Side-chain substitutions in a minibinder against RimM

The target is the ribosome maturation factor RimM from Sphaerobacter, possibly a single domain of it: MSINGEQIRPGMEVVGADRVTVGRVERVGEDAFLIRRDLEPPRVLPFTAVREVANGVVTLMLKAREVSNSSPPTTDLYAPFREIMPTPGMAVEGSDRETIGQVAAVEGDRFILNRPGKLDVYVPFDLINDILGDRLILDVPSTQIDRMDFPVV

The starting binder is a helical minibinder of 65 residues: MTRYEQKIEAFMEYLRWLMRQFGLEPPEDDEELVEAAARAFAPFMSEEERAGFLSYIAYLKRKRR

The site centers on a helical stretch of the target carrying L77, Y78, P80, F81 and I84. To one side lie F125, I128 and I131, among the acidic D109, D126 and D130. To the other lie strand residues such as R27, L34 and V44. The binder meets this surface mainly with its first and third helices and a loop containing its F44.

Nothing here was tested at the bench: the structures, and every effect on binding, are a model's predictions. Each trial alters the template, the best design so far, and is compared with it.

What do K7M in the binder's first helix and K63H in its third do in trial 1? The variant is inferior by the score. In the template, K7 forms a salt bridge with target D130 and a hydrogen bond to the backbone of I131, while K63 has no steady contact. The variant cannot be placed on the target with confidence. Methionine can make neither of lysine's polar bonds, so K7M is the likelier cause, though it is not tested alone.

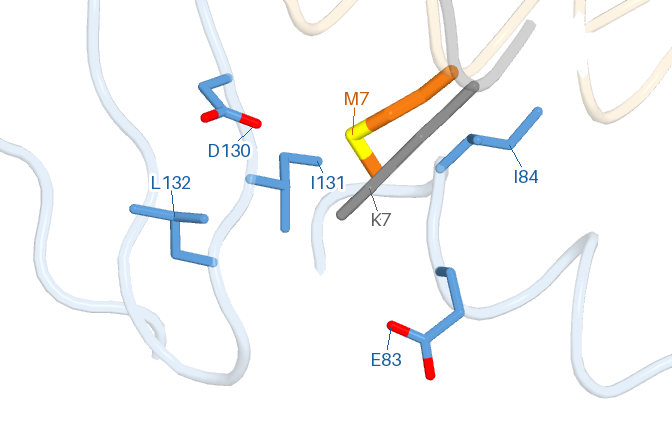
K7M near target D130 and I131, with the old side chain in gray, the new one in orange and target residues in blue. Here and below, any dashes link polar atoms that lie close in one sampled model; the text follows the consensus of the predictions, so the two can differ.

How does F11P, in the first helix, fare in trial 2? It is inferior by the score. Binder F11 rests against target P80, F81 and I84, and proline touches the same residues, so the contacts alone say little. Proline offers much less nonpolar surface and lacks the backbone NH that a helix uses for hydrogen bonding. Either could account for the decline.

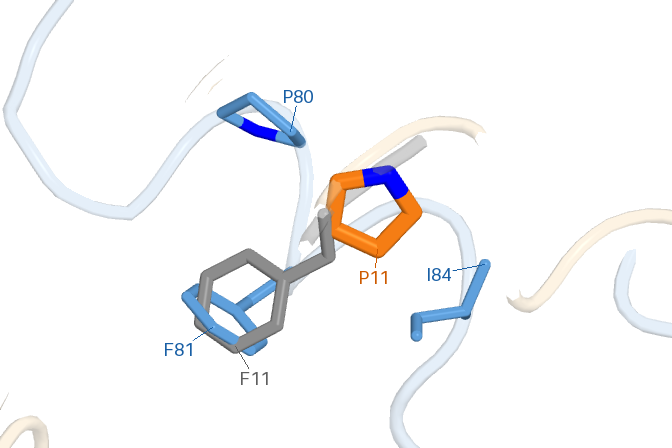
F11P beside target P80, F81 and I84.

What follows in trial 3 from W17L in the first helix, with Y56K and R62P in the third? By the score, the result is inferior. Binder position 17 has no steady contact before or after. Y56 lies against target F81 and I84, whereas lysine reaches M85 and V106 instead. Proline at 62 gives up arginine's salt bridges to D109 and D126, and the pose shifts. A charge beside a nonpolar patch, lost ion pairs and a proline in a helix are all plausible costs that cannot be separated here.

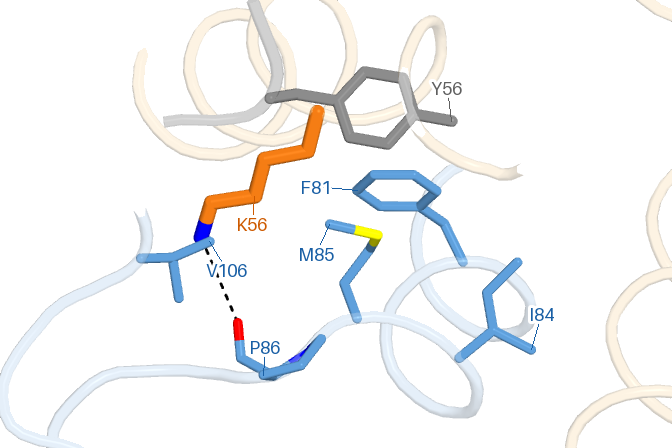
Y56K with target F81, I84, M85 and V106.

Trial 4 combines I8M and F22D in the first helix with F53G in the third; how does it compare? This design is inferior by the score. In the template, binder I8 contacts target I84, F22 contacts R27 and L34, and F53 contacts F81. Afterward M8 only grazes I84, D22 only grazes G29, and G53 hardly reaches F81. Thinner packing in all these places probably explains the outcome, with no single substitution to blame.

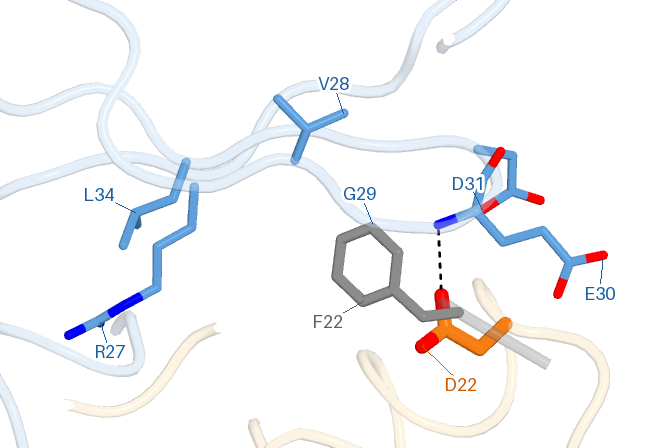
F22D near target R27, G29 and L34.

What is the effect of Y4F, early in the first helix, in trial 5? The variant is about level with the template by the score. Removing the hydroxyl removes a hydrogen bond to the backbone of target I84. The ring still sits against I84, I128, N129 and I131, and the backbone hydrogen bond with N129 survives. The hydroxyl therefore seems dispensable while the ring remains, and the template keeps Y4.

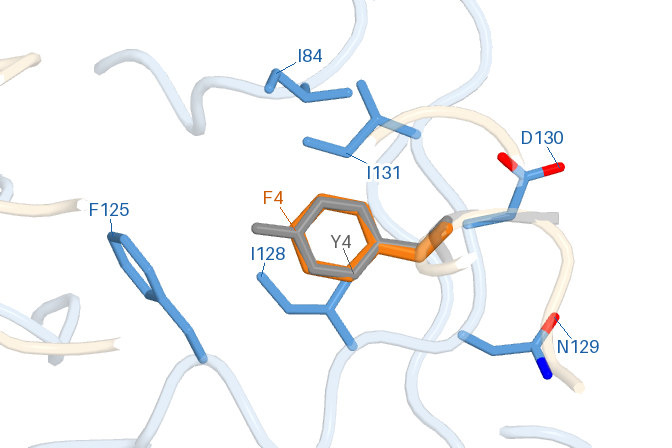
Y4F among target I84, I128, N129 and I131.

And E49L, in the third helix, in trial 6? By the score, little changes. Binder E49 leans on target Y78, and leucine touches both Y78 and F81. A nonpolar side chain suits these aromatic neighbors in principle, but the added contact brings no predicted gain in binding, so it is not carried forward.

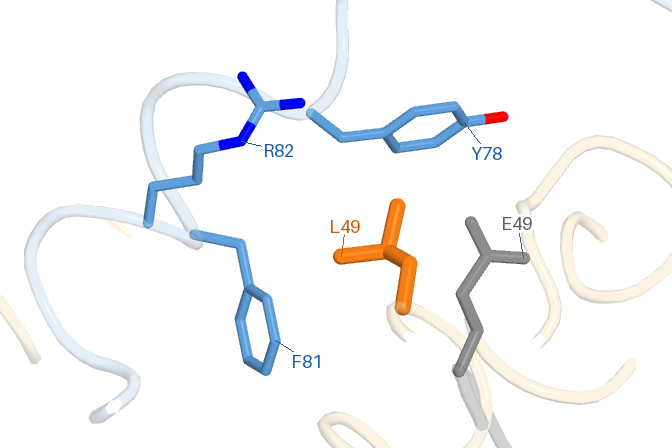
E49L beside target Y78 and F81.

What comes of pairing E35R in the second helix with K63R in the third in trial 7? The pair is on a par with the template by the score. Neither binder position has a steady target contact before or after. The added positive charge finds no lasting partner, and the starting design remains the template.

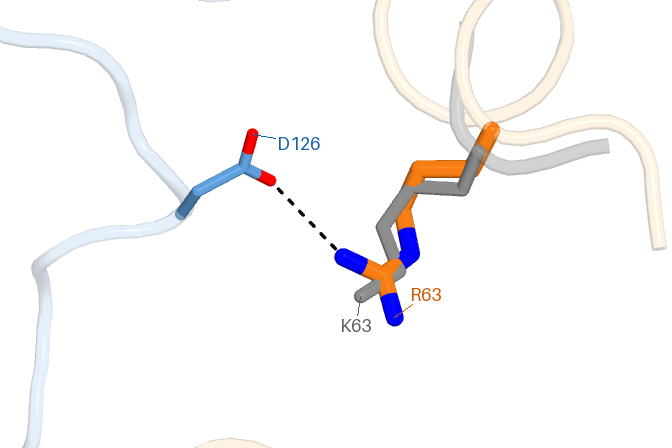
K63R near target D126.

How do R3Q, Y4W and I8F, all in the first helix, perform in trial 8? Together they are superior by the score, and all three enter the template. Binder Q3 keeps arginine's contact with target D130 and adds a backbone hydrogen bond with N129. W4 retains tyrosine's hydrogen bonds to the backbones of I84 and N129, still packs against I84, I128 and I131, and now reaches F125. F8 touches I84, as isoleucine does. Elsewhere, binder K63 gains a salt bridge to D126. The larger indole may fill its nonpolar pocket more fully, but the credit belongs to the set.

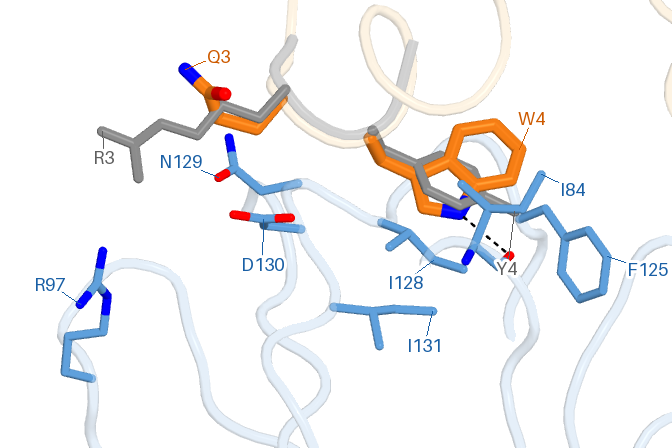
Y4W and R3Q with target I84, F125, I128, N129, D130 and I131.

What happens in trial 9 with Q21Y in the first helix, F44I in the loop and A58K in the third helix? The variant is far inferior by the score. In the template, binder Q21 hydrogen-bonds to the backbones of target E30 and D31, F44 lies against E26, R27, L34 and P42, and A58 sits by G108 and D109. The variant yields no reliable pose to compare. Crowding at 21 or 58, or loss of the ring at 44, might be responsible.

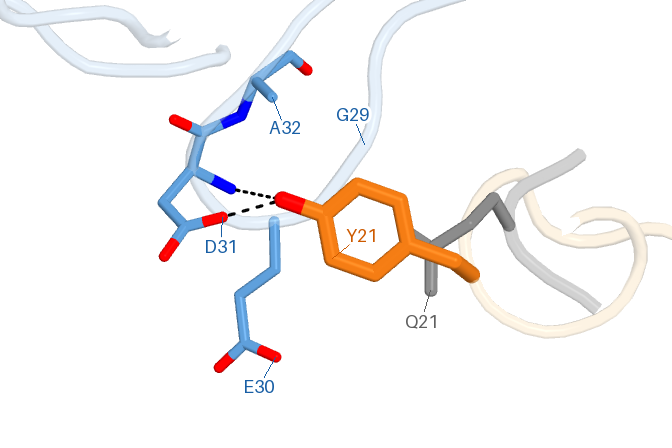
Q21Y near target G29, E30, D31 and A32.

Where does trial 10 stand, with Q3E in the first helix and G52R in the third? It is inferior by the score. Binder E3 keeps glutamine's contacts with target N129 and D130, but puts a negative charge beside that aspartate. G52 only brushes F81 and M85, whereas arginine presses against M85, and nearby binder S55 loses its hydrogen bond to the backbone of G108. Repulsion at 3 and excess bulk at 52 are both reasonable suspects.

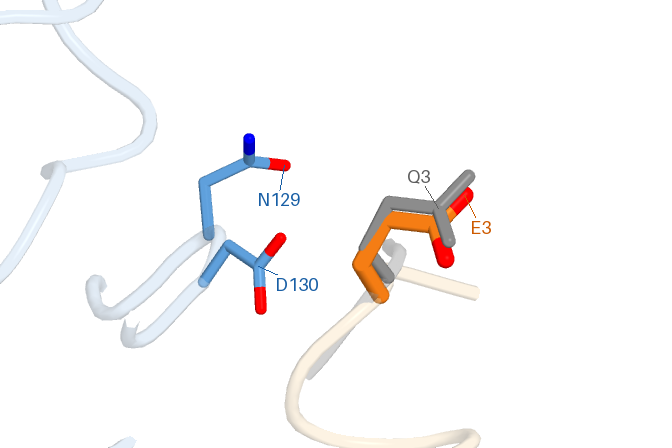
Q3E beside target N129 and D130.

What do F22Q in the first helix and E49Y in the third bring in trial 11? By the score, they are far inferior to the template. Binder position 22 trades its packing against target R27 and L34 for a hydrogen bond to the backbone of V44 and contact with P46. Position 49 moves from Y78 and F81 to F81, M85 and T87. The pose shifts, and binder Q21 loses its hydrogen bonds to E30 and D31. As in trial 4, a polar residue at 22 accompanies a decline, though the larger ring at 49 may contribute.

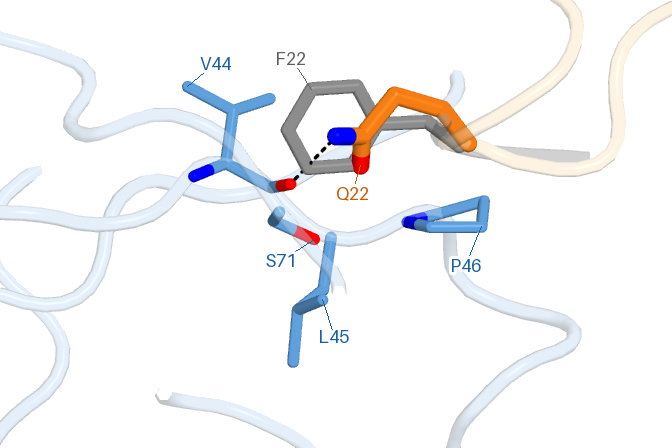
F22Q near target V44, L45 and P46.

How does Y59N, in the third helix, compare in trial 12? It proves far inferior by the score. Binder Y59 packs against target F125, while the small, polar asparagine contacts G108 instead. Binder S55 also loses its contact with F125 and its hydrogen bond to G108. Since this substitution is made alone, it is good evidence that the tyrosine matters, probably by holding the third helix against F125.

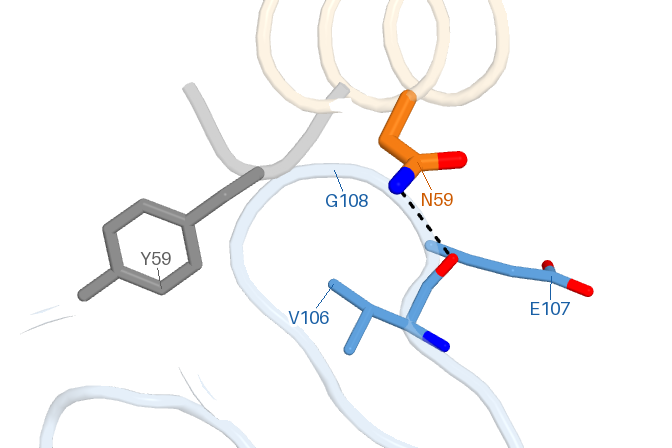
Y59N near target V106, E107 and G108.

What results in trial 13 from Q21H, F41M and Y59K, one in each helix? The combination is inferior by the score. The binder adopts a different pose. Q21's hydrogen bonds to target E30 and D31 give way to a faint touch of H21 on V44 and P46. M41 meets F81, where phenylalanine has no steady contact. K59 leaves F125 and hydrogen-bonds to the backbone of N129. The result fits a need for the ring at 59, although the other substitutions and the new pose blur that inference.

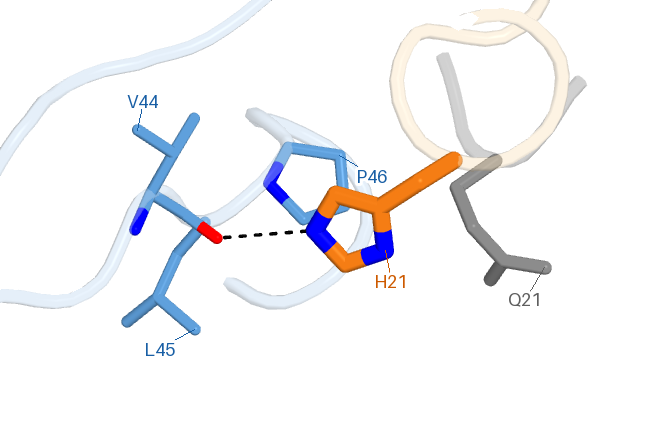
Q21H near target V44, L45 and P46.

What does L54R, in the third helix, do in trial 14? It is superior by the score and joins the template. Neither leucine nor arginine makes a steady target contact here. Elsewhere, binder F22 gains contact with target V44, and Q21 loses its hydrogen bonds to the backbones of E30 and D31. The contacts do not explain the gain, which may be an indirect effect on how the binder's helices sit.

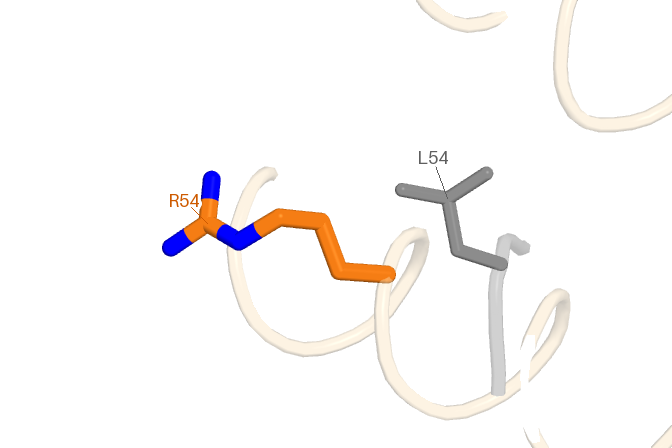
L54R, with no target residue close enough to be drawn.

And R39E, in the second helix, in trial 15? This variant is inferior by the score. Binder position 39 has no steady target contact in either form, although binder F22 loses its contact with target V44. Added negative charge might be unwelcome near a site with several acidic residues, or might disturb the binder's own fold. The contacts leave the cause open.

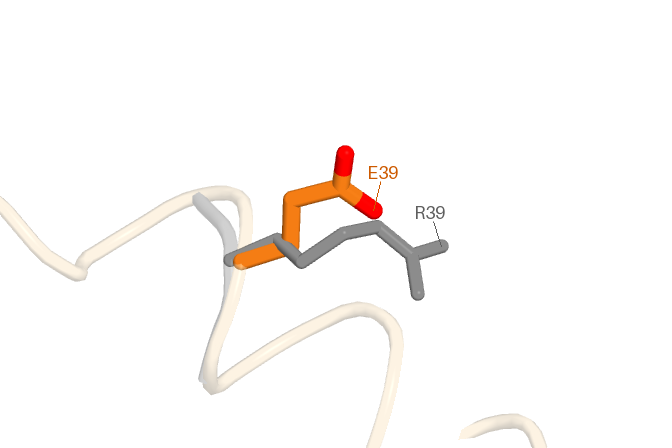
R39E, with no target residue close enough to be drawn.

How do F8V in the first helix and Y56L in the third fare in trial 16? The pair is superior by the score, and both are kept. Binder V8 preserves the contact with target I84. L56 only skims F81, I84 and M85, against which tyrosine packs. Meanwhile binder F53 gains contact with Y78, and S55 with M85. Smaller nonpolar side chains may let the helices settle more closely around the target, but neither substitution is isolated.

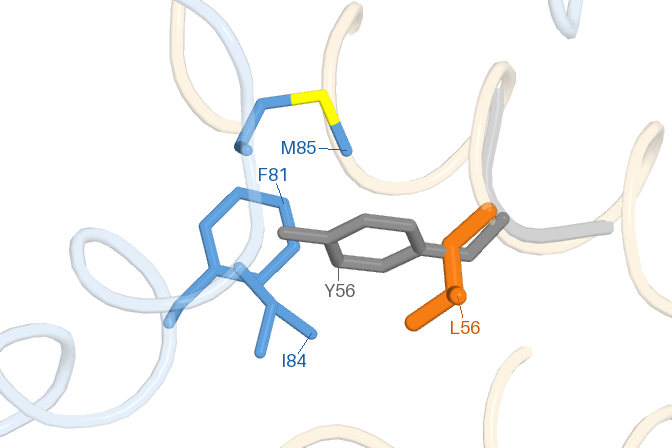
Y56L beside target F81, I84 and M85.

The best design overall comes from trial 16. It differs from the start by R3Q, Y4W, I8V, L54R and Y56L, is far superior to it by the score, and has a confidently predicted interface: MTQWEQKVEAFMEYLRWLMRQFGLEPPEDDEELVEAAARAFAPFMSEEERAGFRSLIAYLKRKRR

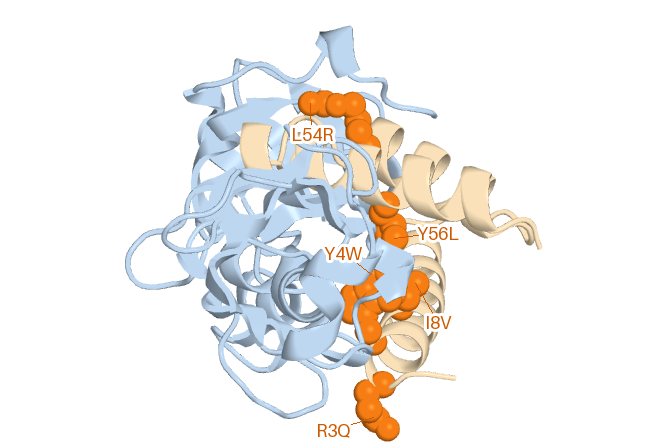
The whole final complex, with the target in pale blue, the binder in pale orange and side chains that differ from the start as orange spheres.

For this target, the predictions favor a binder that covers the nonpolar stretch from L77 to I84 and reaches across to F125. The clearest single-substitution evidence supports binder Y59 against target F125 and binder F11 against P80, F81 and I84. They also favor an aromatic ring at binder position 4, in the pocket lined by I84, I128 and I131, with tryptophan in the best design. Binder Y14, L18 and F53 complete the cover over the target's helical stretch, while F22 and F44 end up against the strands around target V44. Modest nonpolar side chains suffice at 8 and 56.

Around that core, the favored design pairs binder K7 with target D130, R62 with D109 and D126, and K63 with D126, and keeps a neutral glutamine at 3. Arginines at 39 and 54 are preferred to the alternatives tried, despite making no steady contact. The predictions argue against proline at 11, asparagine at 59 and glutamate at 39. Less certainly, because these changes come in groups, they also argue against polar residues at 22, lysine at 56, glycine at 53, bulk at 52 and removal of the positive charges at 7 and 62.